Designing a minibinder against a bacterial DUF1572 domain-containing protein

The target was a DUF1572 domain-containing protein from bacteria.

Target sequence: MTDNRQVADVFLQESIRAFQSMKKLADKSFSQTADVHFYETLDKESNSLEVLITHMHGNMLSRWTDFLTSDGEKEWRDRDGEFEAGTRSREDLIALWEAGWQVLLTTLASLTPEEVLSQVRIRGESHTVLQAIQRQVSHYGYHVGQIVMLCKHWSSLDWQTLSIARGESKLFKPTI

Starting binder sequence: SPVLLTFEEIPKVHERLLDKFEAELAKPGGSTEEALAALDKLSRYNDMAMMYYIPLMMGGQGVEDYDFAEFLN

Folding the sequences together gives this model.
């Protein structure tokens, strides 16, 4: 029997790296996006950056608080509130974003290789810790993709608007 | 034409790779080599998931060179 504890440790480290990478991409996208665009939607059926941030924050707090000892869907989670528009400043939204990631990353850093195959519950259904972690790699990766796309879209529109308002030249270039 | 995964297929691929890794990791008397190989595929998928979601959503066509079917097999 070679060291499957070492393999499980590598799994934990690689999972943390994946989460850190997607957070970094989202952070960079936010830094290039004007405040007003955090509250805009592409249409009535789409989510704003505000909603994506509040949803991810609510999910992160629910999944990762007391991760090994309580259900991944907390009774105090306010899913409906995660989708309410216009309640927070950009500064407050970024604070929620950072708080959610902090709970997640602190939780993952506390896990031992022996815990990777242990069981947790999410909405009453049993999952291994390994499954619960990777489920959120997929879930948050999807939302970070949406965040990056929206931020790129809004940044492109700001460049176009600035060019029209100046009426003269293409000296302004969109940041990416 | 290149084989592209839809948003519906991406979670299913992830689940298959995860199930394989979990099975290898949990196997009594199992091979560390086999577990590491399964982990390597899972870790590469995690990296590629970001490469798929972001380029597709940014409107890029540069993912055509990526042979996702070859990676899966």
């Amino acid at each position: 029997m070679t060291d499957n504890r070492q393999v499980a440790d590598v799994f934990l480290q690689e999972s943390i790296r994946a989460f850190q990478s997607m957070k970094k991409l989202a952070d960079k996208s936010f830094s290039q996006t004007a405040d007003v665009h955090f509250y805009e939607t592409l249409d009535k059926e789409s989510n704003s950056l505000e909603v994506l941030i509040t949803h991810m924050h609510g999910n992160m707090l629910s999944r990762w608080t007391d991760f090994l000892t309580s259900d991944g869907e907390k009774e105090w989670r306010d899913r409906d509130g995660e989708f309410e528009a216009g309640t927070r400043s950009r500064e407050d939204l970024i604070a929620l974003w950072e708080a959610g990631w902090q709970v997640l990353l602190t939780t993952l850093a506390s896990l031992t290789p022996e815990e990777v195959l242990s069981q947790v519950r999410i909405r009453g259904e049993s999952h291994t810790v390994l499954q619960a972690i990777q489920r959120q790699v997929s879930h948050y990766g999807y939302h970070v993709g949406q965040i990056v796309m929206l931020c790129k879209h809004w940044s492109s529109l700001d460049w176009q608007t600035l060019s029209i308002a100046r009426g003269e030249s293409k000296l302004f270039k969109p940041t990416i | 034409s290149p084989v592209l995964l839809t948003f519906e297929e991406i979670p299913k691929v992830h689940e298959r790779l995860l199930d394989k890794f979990e099975a290898e990791l949990a196997k009594p008397g199992g091979s560390t080599e086999e577990a590491l190989a399964a982990l390597d595929k899972l870790s590469r998928y995690n990296d590629m998931a970001m490469m798929y979601y972001i380029p597709l959503m940014m409107g890029g066509q540069g993912v055509e060179d990526y042979d996702f079917a070859e990676f899966l097999n």

All structures and outcomes described here were computed predictions, and none was measured in an experiment.

1. The first round combined D19E, L25K and L36V, and was likely a large setback: no reliable bound arrangement emerged. Binder L25, on helix 1, had nestled among target N4, V7, A8 and L117, while L36 had touched target V7 and D19 had no steady partner. A charged lysine in that mostly nonpolar patch was a plausible cause, though the substitutions were not separated. The starting design remained the template, the best design so far and the basis for further substitutions.

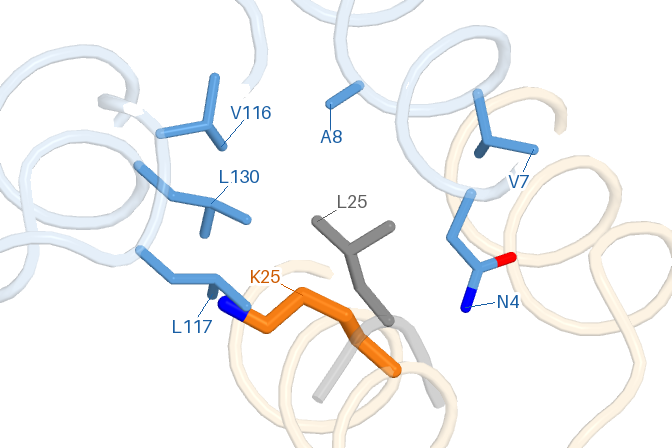
L25K overlaid on the earlier pose, with the old side chain gray, the new one orange, and target residues including V7, A8 and L117 blue. These views use one predicted model apiece and draw its polar contacts as dashes; only those that persist from model to model count as bonds in the text.

2. Binding after F21K was predicted to be far weaker, and the template was kept. Binder F21 had rested against target V7, F11 and L130; with lysine there, the binder could not be placed with confidence. This single substitution suggested that the hydrophobic cluster needed a nonpolar partner, since burying a charge costs favorable interactions with water.

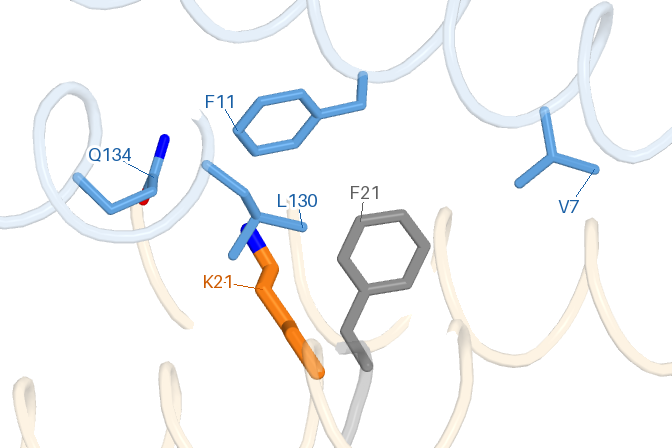
F21K overlaid on the earlier pose, beside target V7, F11, L130 and Q134.

3. The A26K mutant looked like an improvement in the prediction and became the template. Alanine had only grazed target L117, whereas lysine lay against it. Lysine's long hydrocarbon stem can cover a nonpolar residue while its charged tip stays in water, which may explain the gain. Elsewhere, binder L36 reached target V10, and binder L42 left target F11.

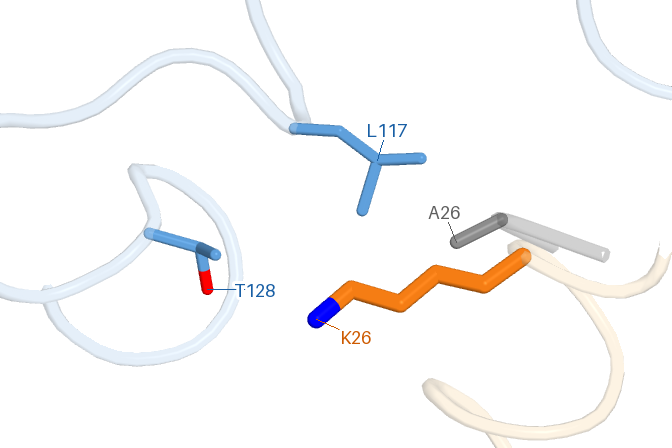
A26K with target L117 and T128.

4. Predicted binding by the T6S, L25F, V63A variant surpassed that of the template, and all three substitutions were carried forward. Binder F25 lost leucine's backbone hydrogen bond to target N4, but still touched N4, V7 and L117 and extended to A8, V116 and L130. Binder loop positions 6 and 63 had no lasting target contact before or after. The binder also shifted, bringing its M58 against target M149. The ring's broader coverage was suggestive, but this round could not assign credit to any one substitution.

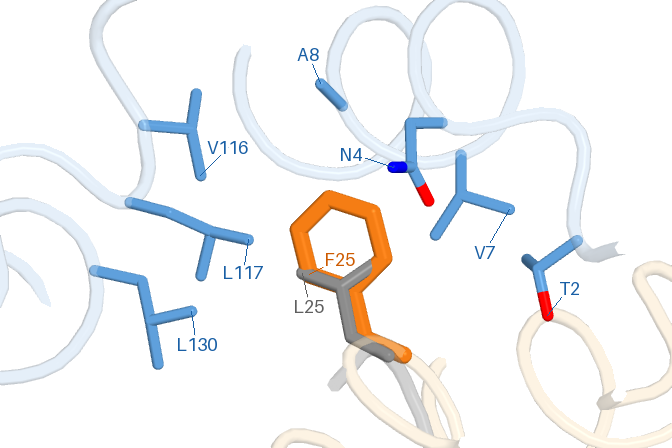
L25F among target N4, V7, A8, V116, L117 and L130.

5. The combination of F21L, M57F and M58W was likely a setback and was not kept. Binder L21 retained target F11 but traded V7 for L130. On helix 2, F57 met the same target residues as methionine had (Y142, G145, Q146 and M149), and W58 reached beyond target M149 to K152 and H153. The binder moved, and its E22 came away from target L130. Either the smaller residue at 21 or the added bulk on helix 2 could have impaired the fit.

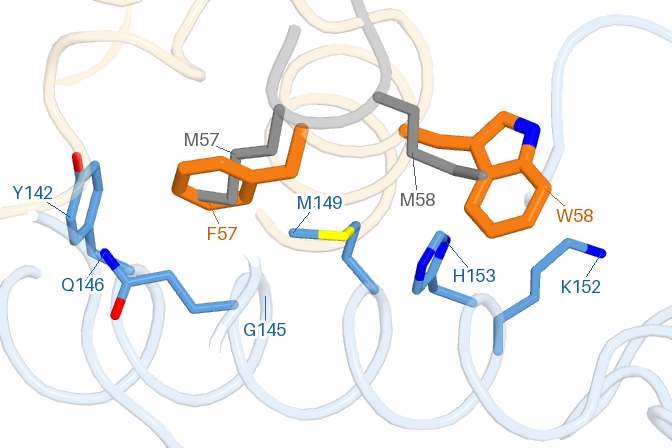
M57F and M58W with target Y142, G145, Q146, M149, K152 and H153.

6. Binding after P55A was predicted to be stronger, and this variant became the template. Neither residue made steady contact with the target, so direct contacts did not explain the gain. Proline lacks the backbone NH that helical hydrogen bonding requires, and replacing it may have let helix 2 seat better, consistent with a shift in the modelled pose.

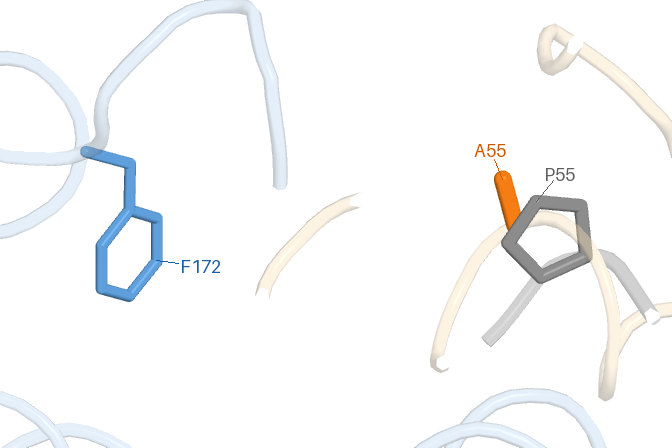
P55A shown with target F172.

7. Honestly, the E22R, L42F, M57S mutant looked like a large step backward in the prediction, and it was dropped. Binder E22 had hydrogen-bonded to target T128 and Q131; arginine still lay against target L130 and Q131 but made neither bond. Binder M57 had covered target Y142, G145, Q146 and M149, of which the short serine reached only M149. Binder position 42 stayed against target Q134, while binder N46 lost target V137. Both the missing hydrogen bonds and the reduced coverage were plausible causes.

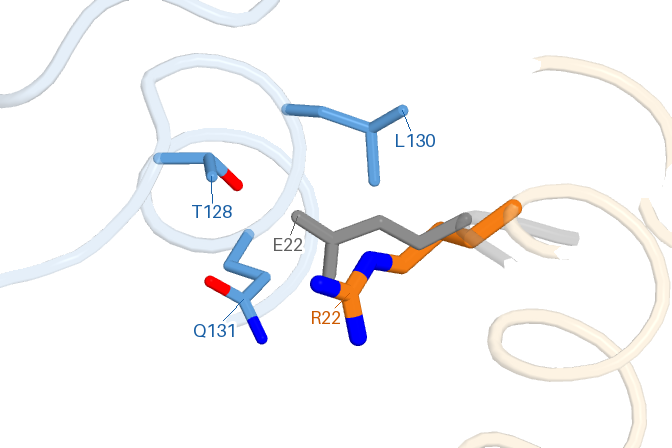
E22R beside target T128, L130 and Q131.

8. Predicted binding by the F25L variant resembled that of the template, which kept F25. Leucine regained the backbone hydrogen bond to target N4 but gave up target A8 and L130. Binder G30 also lost its hydrogen bonding to target T2, and binder H14 its contact with target S138. Either hydrophobic residue apparently served in this background, a warning against attributing the gain in round 4 to phenylalanine alone.

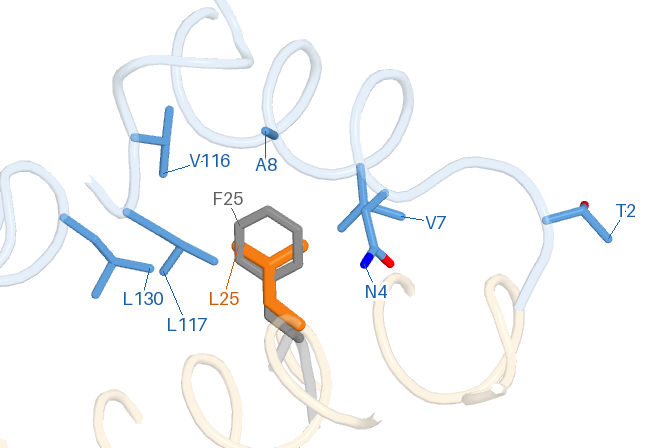
F25L among target N4, V7, A8, L117 and L130.

9. H14D was likely a large setback, and the template stood. Binder H14, on helix 1, had hydrogen-bonded to target Q134 and pressed against both Q134 and S138. Aspartate hydrogen-bonded to both but lost the close packing. Farther away, binder M50 gained target M22, and binder Y53 lost target G141. The added hydrogen bond probably could not repay the loss of a ring or the cost of bringing a negative charge into the interface.

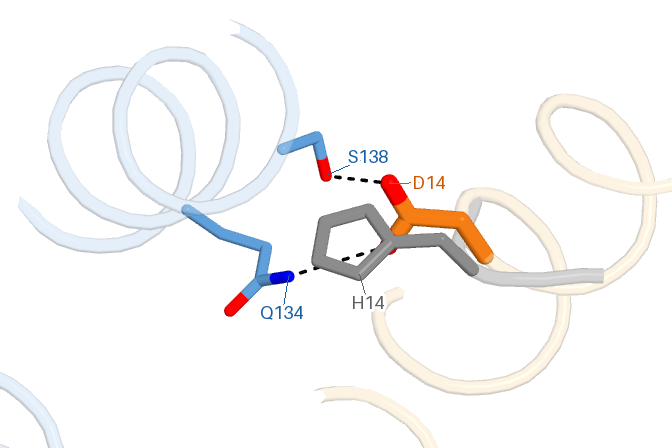
H14D with target Q134 and S138.

10. Binding after H14F, D47E and I54G was predicted to be about the same, so none was adopted. Binder F14 lost the hydrogen bond to target Q134 but lay across Q134, R135 and S138, and binder E15 gained a salt bridge to target R135. On helix 2, E47 preserved the salt bridge to target R17, while G54 gave up isoleucine's contact with target V148. Gains and losses may have cancelled, but comparison with round 9 suggested that a ring at position 14 mattered more than a hydrogen bond.

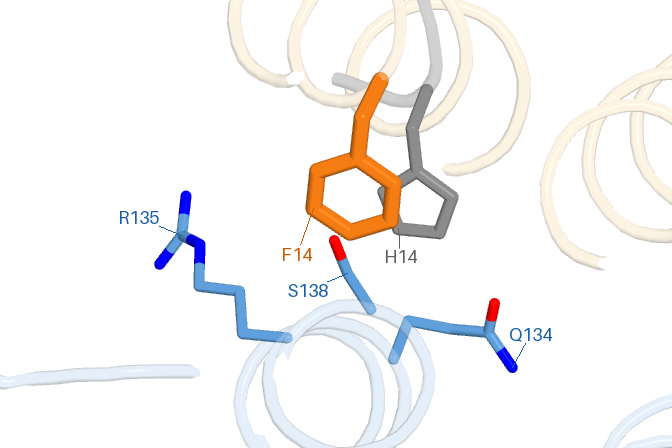
H14F with target Q134, R135 and S138.

11. The L18V mutant looked like a wash in the prediction and was not kept. Binder L18, on helix 1, had touched target L130 and Q134, and the shorter valine reached only Q134. The lost contact seemed dispensable, perhaps because binder E22 and F25 also covered target L130.

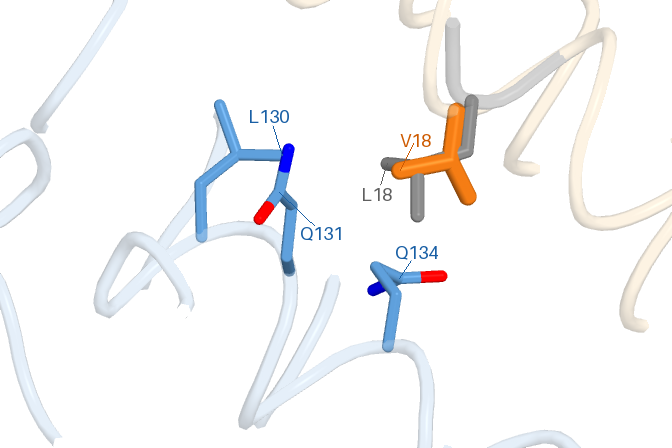
L18V beside target L130, Q131 and Q134.

12. Predicted binding by the L36Y variant resembled that of the template, which stayed in place. On helix 2, tyrosine met target V7 and V10 just as leucine had. Other contacts were reshuffled: binder T32 gained target V7, for example, while binder L18 and F25 lost target L130. The site apparently had room for a ring but offered it no new partner.

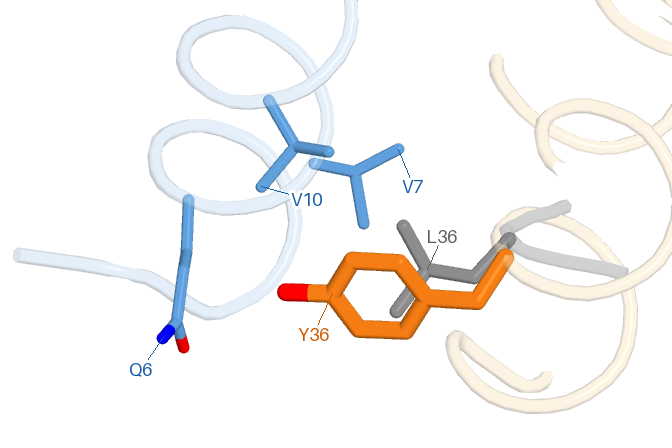
L36Y with target Q6, V7 and V10.

13. The combination of H14Y, F21W and M58L was likely a large setback and was discarded. In the template, binder H14 had engaged target Q134 and S138, F21 target V7 and F11, and M58 target M149. The variant gave no trustworthy complex from which to read new contacts. Tryptophan may have been too large for position 21, but the other substitutions could not be cleared of blame.

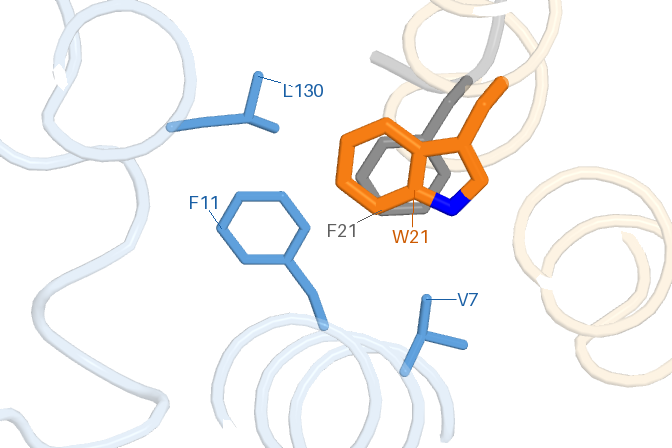
F21W with target V7, F11 and L130.

14. Binding after L18A, F25P and D47N was predicted to be far weaker, with no dependable bound pose, and the template was retained. Proline removed the ring that had covered target N4, V7, A8, L117 and L130, and may have distorted helix 1. Asparagine lacked the charge for the salt bridge to target R17, and alanine shortened a side chain that had reached target L130 and Q134. Any of these could have contributed.

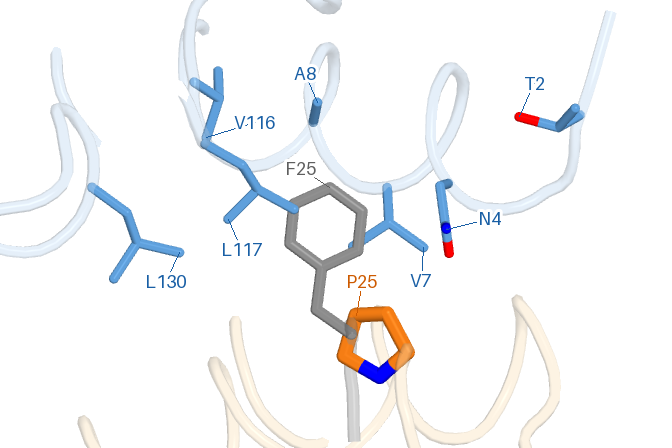
F25P among target N4, V7, A8, L117 and L130.

15. The G30S mutant looked like a wash in the prediction, so glycine stayed. Binder G30, in the loop between the helices, had hydrogen-bonded through its backbone to target T2, which serine merely brushed. Meanwhile binder M48 gained contact with target F172. Either the bonding to the target's N-terminal loop contributed little, or the new contact offset its loss.

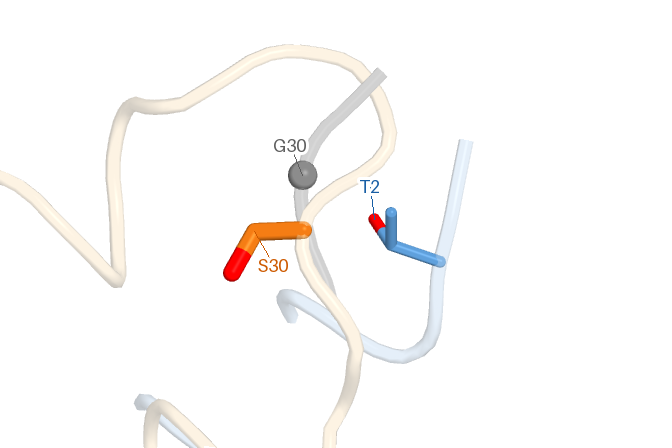
G30S beside target T2.

16. Predicted binding by the L18E variant resembled that of the template, and the substitution was not carried forward. Glutamate kept leucine's contacts with target L130 and Q134 and added Q131. Its stem could plausibly stand in for leucine, with the nearby glutamines making a charged tip tolerable. Together with round 11, this marked binder position 18 as permissive.

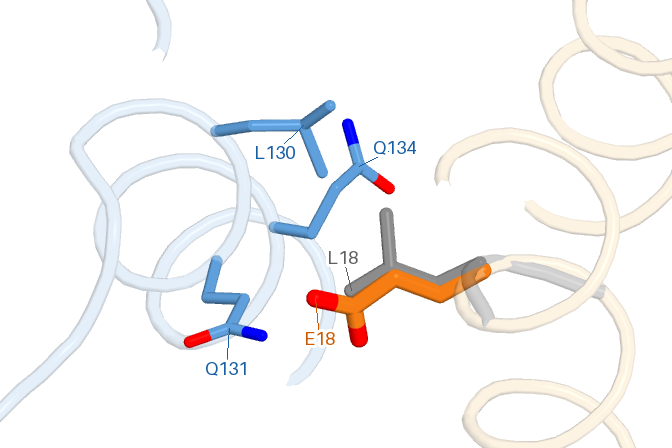
L18E with target L130, Q131 and Q134.

17. The combination of E22K, K26R and T32V was likely a wash, leaving the template unchanged. Binder K22 kept a hydrogen bond to target Q131 but lost T128 and L130. Binder R26 lay on target L117 as lysine had, and V32 exchanged a hydrogen bond to the backbone of target D3 for packing against D3 and V7. Since a positive residue at 22 was tolerated here, charge reversal alone seemed unlikely to explain round 7.

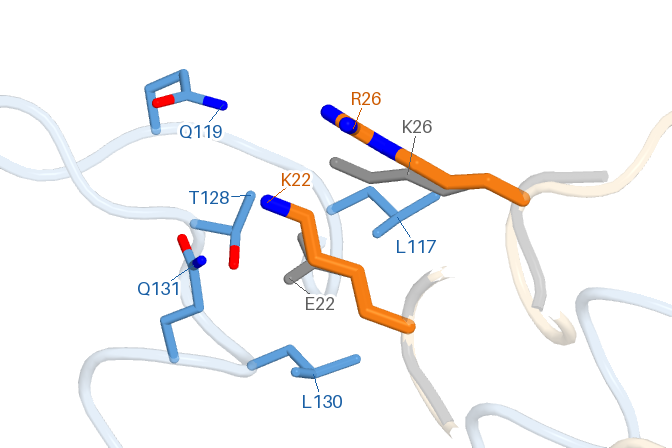
E22K and K26R with target L117, Q119, T128, L130 and Q131.

18. Binding after K26Y, M50L and M58A was predicted to be about the same, and the template stood. Binder Y26 touched target T128 and L130 instead of L117. Binder L50 kept methionine's contacts with target L25, G141 and V144 and added M22, while binder A58 scarcely reached target M149. These positions appeared adaptable, although opposing effects could have been hidden within the combination.

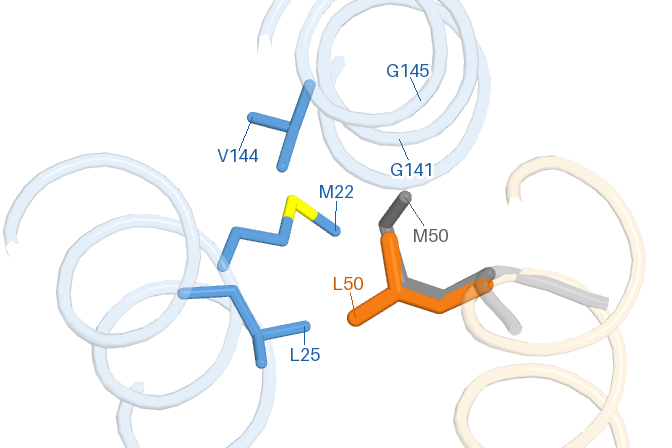
M50L among target M22, L25, G141, V144 and G145.

The best design overall was the template established in round 6. It carried T6S, L25F, A26K, P55A and V63A, and was predicted to be far better than the starting design, with a confidently modelled interface.

Final binder sequence: SPVLLSFEEIPKVHERLLDKFEAEFKKPGGSTEEALAALDKLSRYNDMAMMYYIALMMGGQGAEDYDFAEFLN

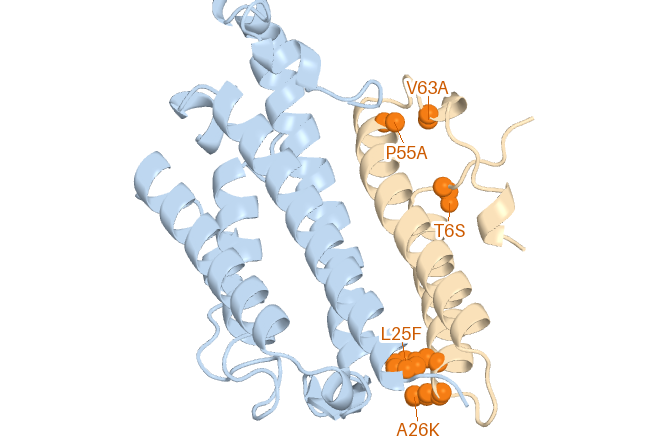
The whole final complex, with the target pale blue, the binder pale orange, and side chains that differ from the start as orange spheres.

The predictions favored a binder that laid two largely hydrophobic helical faces against this target, supported by polar contacts. On helix 1, they favored phenylalanine at 21 against target V7 and F11, leucine or phenylalanine at 25 against target V7 and L117, and a long side chain such as lysine at 26. Position 14 appeared to suit a ring, histidine or possibly phenylalanine, over target Q134 and S138. Position 22 fared best in designs that kept its hydrogen bond to target Q131, while position 18 accepted leucine, valine or glutamate.

On helix 2, the predictions favored alanine over proline at 55, even without a target contact. In the best model, binder L36 and L39 covered the patch formed by target V7, V10 and F11, and binder M50, Y53, I54 and M57 ran along the target helix from G141 to M149. Binder N46 hydrogen-bonded to target Q134, and an acidic residue at 47 paired with target R17. Most of these contacts were never varied alone, so their individual worth remained uncertain.

The clearest things to avoid, by prediction, were lysine at binder position 21 and aspartate at 14. Lysine or proline at 25, leucine or tryptophan at 21, arginine at 22, asparagine at 47, serine at 57 and aromatic bulk at 57 and 58 were also suspect, though each was seen only alongside other substitutions.